Biochemist: The target is brain fatty acid-binding protein 7 from a mollusc: MTGLDAFVGSWQEQSKEGFDEMASALGLPADKVELYKAAKTAISYGKDGDGWVINVGLVGVPGGREFKFHVGQPYDSADIDGSPMKSLVNVDNGKLVEQHTNQSLGAEMNIERWIEDGQMHVKTSCSGLSMLSKYAKV

The starting nanobody, numbered sequentially, is: EVQLVESGGGLVQPGGSLTLSCAASGFTVSTRLMAWYRQAPGKKRELVAYIFPNGNIDYMKSVKGRFTISRDNAKNSVYLQMNSLRAEDTAVYYCAAISVLTWKEYWGQGTLVTVSS

Co-folded model of the target and the binder:
Amino acid sequence: MTGLDAFVGSWQEQSKEGFDEMASALGLPADKVELYKAAKTAISYGKDGDGWVINVGLVGVPGGREFKFHVGQPYDSADIDGSPMKSLVNVDNGKLVEQHTNQSLGAEMNIERWIEDGQMHVKTSCSGLSMLSKYAKV
Amino acid sequence: EVQLVESGGGLVQPGGSLTLSCAASGFTVSTRLMAWYRQAPGKKRELVAYIFPNGNIDYMKSVKGRFTISRDNAKNSVYLQMNSLRAEDTAVYYCAAISVLTWKEYWGQGTLVTVSS
């Protein structure tokens, strides 16, 4: 099967490690850190012809954003806060390896996703810092 | 256009109670992350309590057990019931709405709460 088949379905974020340090380094206002840390991401992956569709939102919150992409082809996307992004998704040895650039801040984020023990693990790296999130399939 | 109007502030003695109200227009309070913040003189603004669209609620540690956030969808309003007030609760209290799709923040003008003998 393709490297993306294991990701198909719906996932809900269960934990974040390293968020406080990442938020501080990125300049997130201290009075917002608790709210942003409490927010849990909901992600679903599906096939869309010869490409893919991802839906990103927050657990327990109506709405969200849908993005369509092809592996290896840059596409327009948005961060959870709606900031415009350029994104690129590749597959490397069963992992999703992603590059995302926030167009407003010029910030680049690298994301790796992999499946381990039935959970999706997500490592987000920016400015020499990283955080780790774990998602449960729903 | 999004607007938030706080009311219910005033002078109260230690141990007393107040209910703050936040009337919203331009959006439905059940579709936003709603929060109460406060800012005491000379201090940074701090998060007091929040309620997510799905009803999830939490509080800062110093007010947990004394303050209650609630939402009335019919009146499109959010409330902060403040009990067992202490001098350190003196602050301007702000209602905030956070669009979960954009994380844009909308703020009210604030309402002053003074806890003093």
């Amino acid at each position: 099967m393709t490297g993306l088949d294991a990701f198909v379905g719906s996932w809900q974020e269960q934990s974040k490690e390293g968020f406080d340090e990442m938020a501080s380094a990125l300049g997130l206002p201290a009075d917002k850190v608790e709210l942003y840390k409490a927010a849990k991401t909901a992600i679903s992956y599906g096939k869309d012809g010869d490409g893919w569709v991802i839906n990103v939102g927050l657990v327990g919150v109506p709405g969200g954003r849908e993005f369509k992409f092809h592996v290896g082809q840059p596409y327009d996307s948005a961060d959870i806060d709606g900031s415009p992004m350029k994104s690129l998704v590749n597959v490397d040895n069963g992992k999703l390896v992603e590059q995302h650039t926030n167009q407003s801040l010029g910030a680049e984020m690298n994301i790796e996703r992999w499946i381990e023990d039935g959970q999706m693990h997500v490592k987000t790296s920016c400015s020499g810092l990283s955080m780790l999130s774990k998602y449960a399939k729903v | 256009e999004v607007q938030l109007v706080e009311s219910g502030g005033g002078l109260v003695q230690p141990g007393g109670s107040l209910t703050l109200s936040c009337a919203a227009s331009g959006f439905t309070v059940s579709t936003r992350l709603m929060a109460w913040y406060r800012q005491a003189p000379g201090k940074k603004r701090e998060l007091v309590a929040y309620i997510f669209p799905n009803g999830n609620i939490d509080y800062m540690k110093s007010v947990k057990g004394r303050f209650t956030i609630s939402r009335d969808n019919a009146k499109n309003s959010v409330y902060l019931q403040m009990n067992s007030l202490r001098a350190e609760d003196t602050a301007v209290y702000y209602c905030a709405a956070i669009s979960v799709l954009t994380w844009k923040e909308y703020w009210g003008q604030g309402t002053l709460v003074t806890v003093s003998s």

Structural biologist: All structures and binding effects here are predictions, not experimental findings.

Biochemist: Binder Glu105, in CDR3, forms a salt bridge with target Lys32. Tell me whether Glu105→Pro affects binding.

Structural biologist: It seems to: predicted binding weakens, and no reliable pose emerges. Proline removes the charge, but may also distort the loop's backbone.

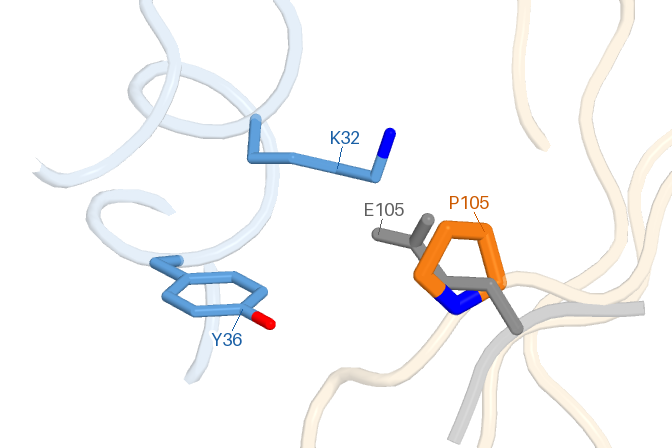
Glu105→Pro overlaid near target Lys32 and Tyr36, with the old side chain gray, the new one orange and target residues blue. Throughout, dashed lines are the polar contacts of just the one model drawn; only those that persist from model to model count as bonds in the text.

Biochemist: Binder Trp103 rests against target Tyr36, Ala39, Ile80 and Asp81. Is the Trp103→Ile candidate stronger or weaker than the parent sequence?

Structural biologist: Weaker, by prediction, with its placement uncertain. Isoleucine probably cannot span the surface that the broad indole ring covers.

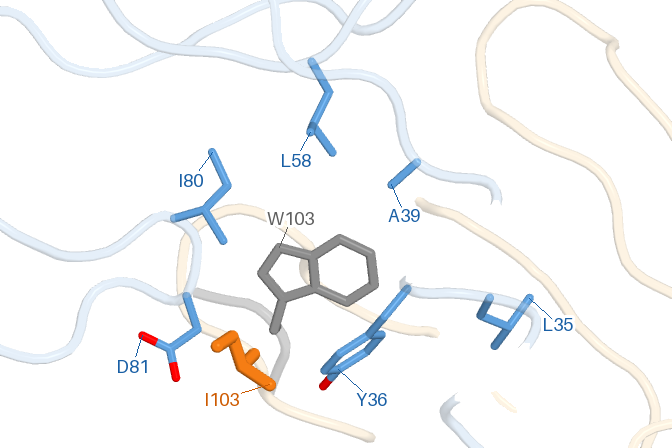
Trp103→Ile overlaid among target Tyr36, Ala39, Ile80 and Asp81.

Biochemist: Binder Thr102 grazes target Arg65, Ile80 and Asp81. Does Thr102→Tyr raise, lower or preserve binding?

Structural biologist: It lowers predicted binding. The pose is unresolved, though a bulky ring might crowd this edge of the interface.

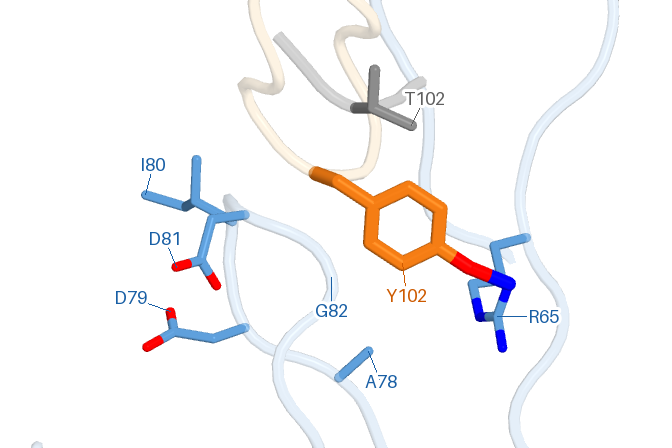
Thr102→Tyr beside target Arg65, Ile80 and Asp81.

Biochemist: Binder Phe52 contacts target Ala38 and Ala39, while binder Leu101 meets target Gly64 and makes a backbone hydrogen bond to Arg65. Do Phe52→Trp and Leu101→Tyr, with Glu105→Leu at the salt bridge, affect binding?

Structural biologist: They seem to: modelled binding weakens, without a dependable pose. The larger rings may fit poorly, but no single mutation can be blamed.

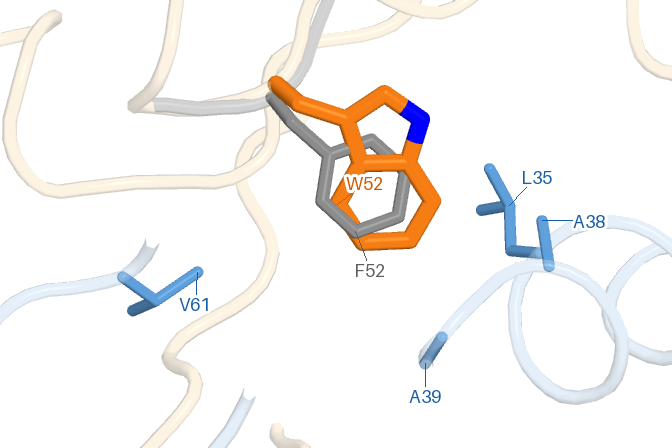
Phe52→Trp overlaid near target Ala38 and Ala39.

Biochemist: Binder Ile98 brushes target Leu35. Is a candidate combining Ile98→Val with Leu101→Lys and Glu105→Thr stronger or weaker?

Structural biologist: Stronger in the predictions, so it becomes the parent sequence. Val98 still brushes Leu35, Lys101 keeps the backbone bond to target Arg65, and Thr105 only skims target Lys32. Binder Trp103 gains a backbone hydrogen bond to that lysine, which may help offset the lost salt bridge.

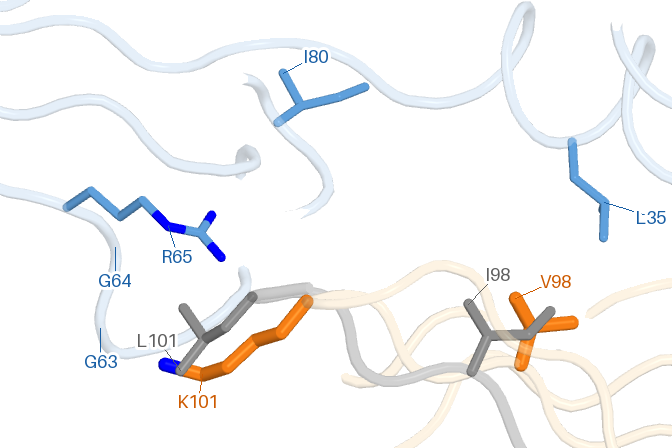
Leu101→Lys and Ile98→Val with target Leu35, Gly64 and Arg65.

Biochemist: Binder Tyr50 lies against target Leu35 and Ala38, and binder Pro53 against target Val61. Indicate what Tyr50→Gly, Pro53→Gly, Val98→Ile and Thr105→Ile together do to binding.

Structural biologist: They lower predicted binding sharply, leaving no trustworthy pose. The glycines plausibly strip away hydrophobic contact and loosen CDR2, though the other mutations may contribute.

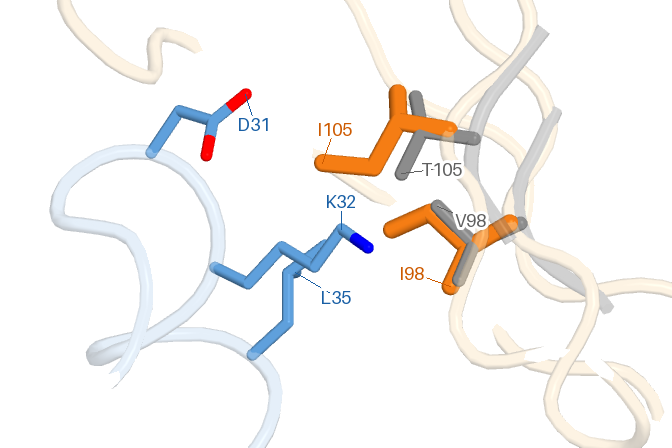
Thr105→Ile and Val98→Ile overlaid near target Asp31, Lys32 and Leu35.

Biochemist: Binder Leu33 touches target Leu35, binder Val100 touches target Leu58 and Val61, and binder Asn56 has no stable partner. Tell me whether Leu33→Ala, Asn56→Glu, Val100→Leu and Thr105→Asp affect binding.

Structural biologist: They seem to: computed binding weakens greatly, and the placement is unclear. Alanine may leave target Leu35 poorly covered, but these mutations aren't separated here.

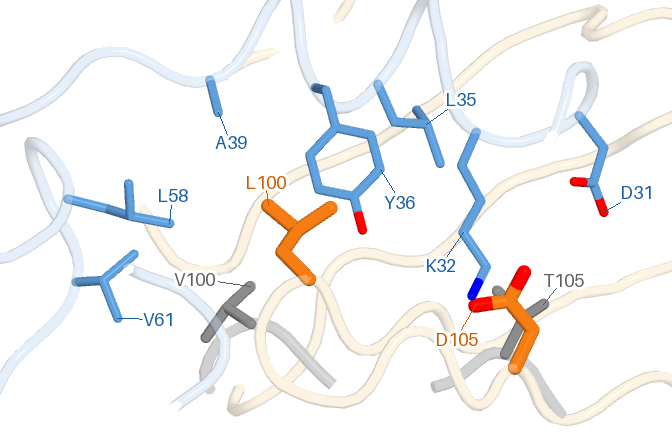
Val100→Leu and Thr105→Asp overlaid near target Lys32, Leu58 and Val61.

Biochemist: Leu33→Lys and Tyr50→Val both alter contacts with target Leu35, and Thr105→Ser sits by target Lys32. Is that candidate stronger or weaker?

Structural biologist: Far weaker, as modelled, with no settled pose. A charge beside that leucine and the loss of an aromatic ring could both spoil hydrophobic packing.

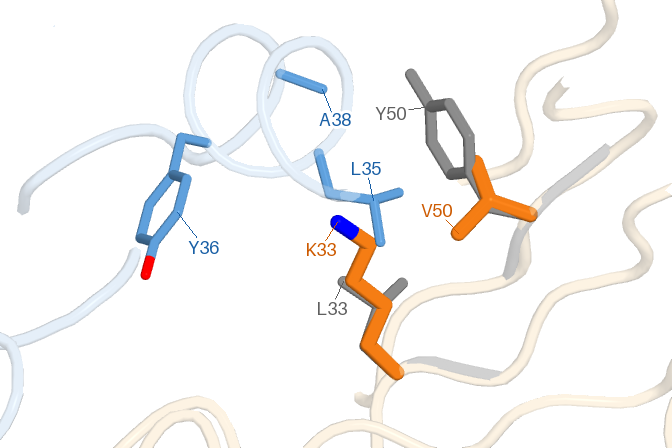
Leu33→Lys and Tyr50→Val overlaid near target Leu35, Tyr36 and Ala38.

Biochemist: Does Val100→Leu alone, at the contact with target Leu58 and Val61, raise, lower or preserve binding?

Structural biologist: It raises predicted binding and is carried forward. Leucine keeps the same partners, and its longer side chain probably fills this nonpolar patch better. The earlier loss therefore likely came from the accompanying mutations.

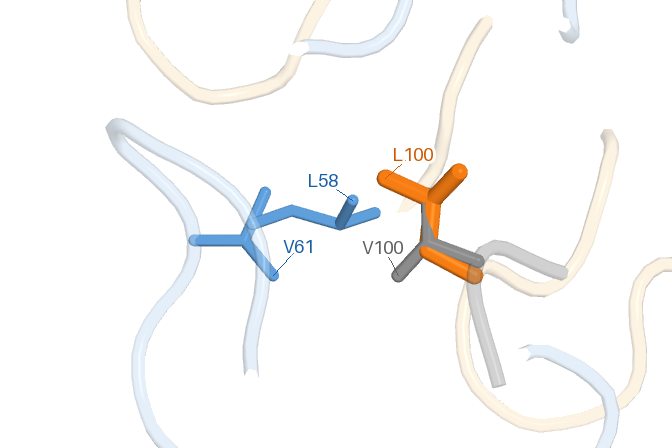
Val100→Leu beside target Leu58 and Val61.

Biochemist: Binder Asp58 makes no lasting target contact. Does Asp58→Asn affect binding?

Structural biologist: It seems to: modelled binding improves, and the mutation joins the parent sequence. Asn58 has no steady partner either, but binder Leu47 and Tyr50 gain contact with target Glu34, including a hydrogen bond from Tyr50. Removing a negative charge may ease repulsion of that glutamate.

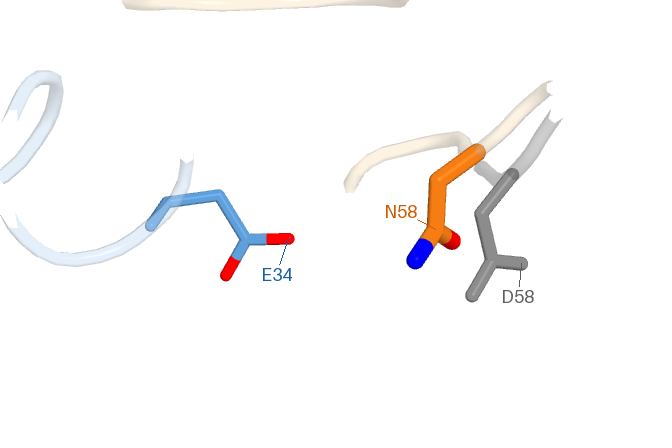
Asp58→Asn near target Glu34.

Biochemist: Leu33→Trp and Phe52→Tyr change residues facing target Leu35, Ala38 and Ala39. With Asn58→Leu added, is the candidate stronger or weaker?

Structural biologist: Much weaker, by prediction, and it cannot be placed reliably. Extra bulk against the target helix is a possible cause, though no mutation is isolated.

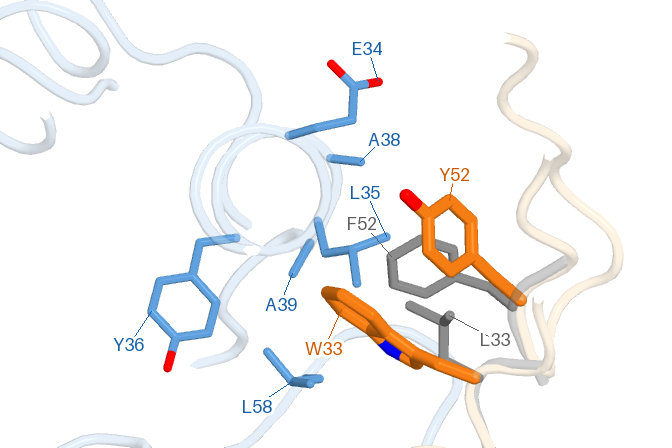
Phe52→Tyr and Leu33→Trp overlaid near target Leu35, Ala38 and Ala39.

Biochemist: Binder Val98 lightly contacts target Lys32 and Leu35. Indicate whether Val98→Trp raises, lowers or preserves binding.

Structural biologist: It lowers expected binding steeply, with no convincing pose. Light contact need not mean spare room: a space that accepts valine or isoleucine is probably too tight for tryptophan.

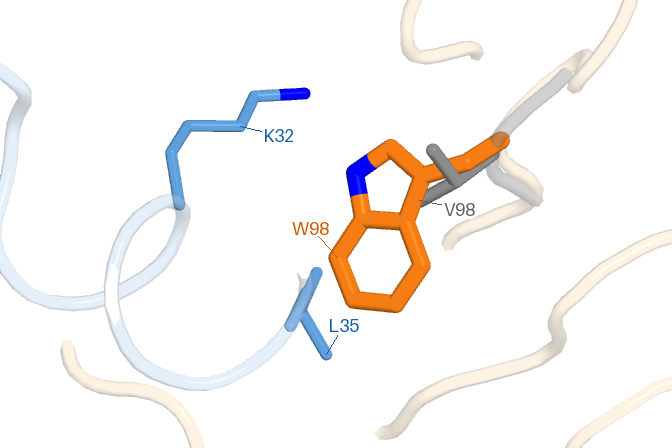
Val98→Trp overlaid near target Lys32 and Leu35.

Biochemist: Binder Arg32, in CDR1, has no consistent target contact. Does Arg32→Tyr affect binding?

Structural biologist: It doesn't appear to in the predictions, so the parent sequence stays. Tyrosine doesn't engage the target either, which probably explains the indifference.

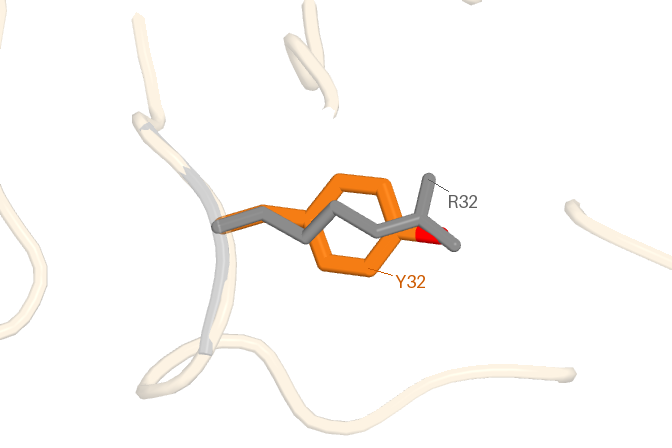
Arg32→Tyr, with no target residue close enough to draw.

Biochemist: Binder Tyr50 hydrogen-bonds to target Glu34, binder Asn54 skims target Val59 and Gly60, and binder Ser30 lacks a steady partner. Is a candidate with Ser30→Asp, Arg32→Tyr, Tyr50→Phe and Asn54→Ser stronger or weaker?

Structural biologist: Stronger, as computed, and all four are kept. Phe50 loses target Glu34 but still covers Leu35 and Ala38, suggesting that the ring matters more than the hydroxyl. Ser54 grazes target Gly60, while Asp30 and Tyr32 make no stable contact. These contacts don't explain the gain.

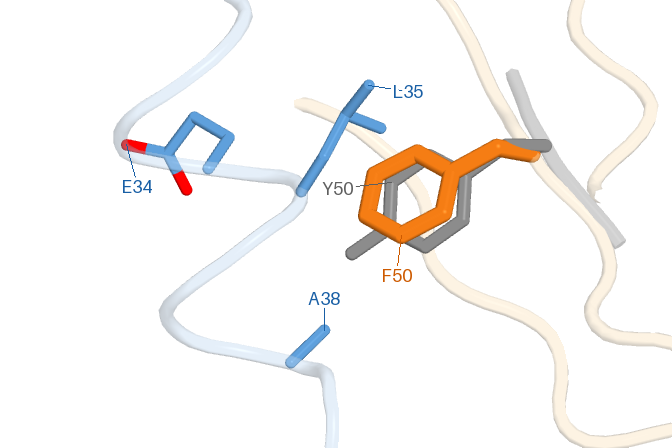
Tyr50→Phe beside target Glu34, Leu35 and Ala38.

Biochemist: Does Ser54→Arg, at that glancing contact with target Gly60, raise, lower or preserve binding?

Structural biologist: It lowers predicted binding. Arg54 presses against Gly60, but binder Pro53 loses target Val61 and binder Leu47 loses target Asp31. The hydrogen bond from binder Tyr37 to Asp31 also moves to that residue's backbone. The long side chain may gain its contact by nudging others out of place.

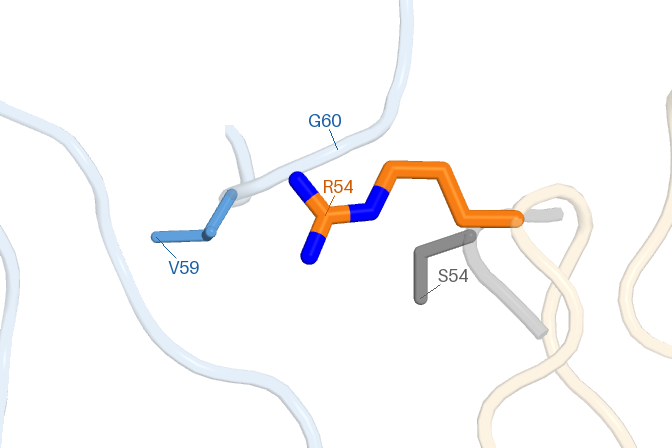
Ser54→Arg beside target Val59 and Gly60.

Biochemist: Which candidate is best overall?

Structural biologist: The one carrying Ser30→Asp, Arg32→Tyr, Tyr50→Phe, Asn54→Ser, Asp58→Asn, Ile98→Val, Val100→Leu, Leu101→Lys and Glu105→Thr. It has a confidently modelled interface and is predicted to bind far better than the start: EVQLVESGGGLVQPGGSLTLSCAASGFTVDTYLMAWYRQAPGKKRELVAFIFPSGNINYMKSVKGRFTISRDNAKNSVYLQMNSLRAEDTAVYYCAAVSLKTWKTYWGQGTLVTVSS

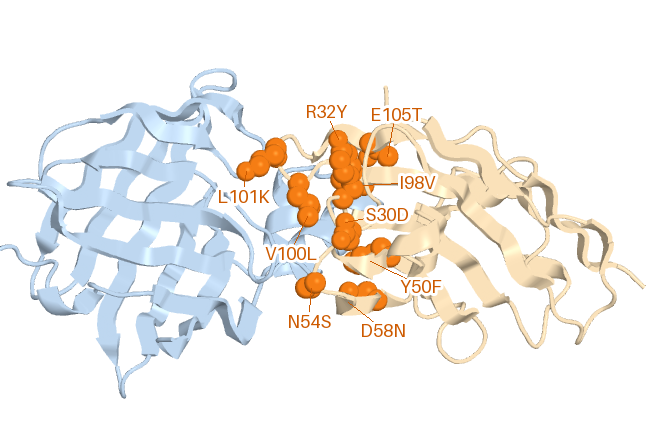
The final complex, with the target pale blue, the binder pale orange and side chains that differ from the start as orange spheres.

Biochemist: What does this target want from a binder?

Structural biologist: The predictions favor closely fitted hydrophobic side chains over the target helix bearing Leu35, Ala38 and Ala39. The binder supplies Leu33, Phe50, Phe52 and the broad ring of Trp103, which also reaches target Ile80 and Asp81. Leucine is preferred to valine at binder position 100, against target Leu58 and Val61, with binder Pro53 alongside. Framework residues Tyr37, Leu47 and Met60 cover target Asp31 and Glu34.

Around that core, the favored design makes backbone hydrogen bonds from Lys101 and Trp103 to target Arg65 and Lys32, respectively. Its Thr105 also hydrogen-bonds to Lys32, so a salt bridge there appears dispensable. Neutral asparagine is preferred to aspartate at binder position 58, near target Glu34.

In the binder, the predictions disfavor large side chains at 54, 98 and 102, a smaller one at 103, and proline at 105. Less certainly, since those mutations come in groups, they also disfavor resizing or charging Leu33, enlarging Phe52 and removing the ring at 50.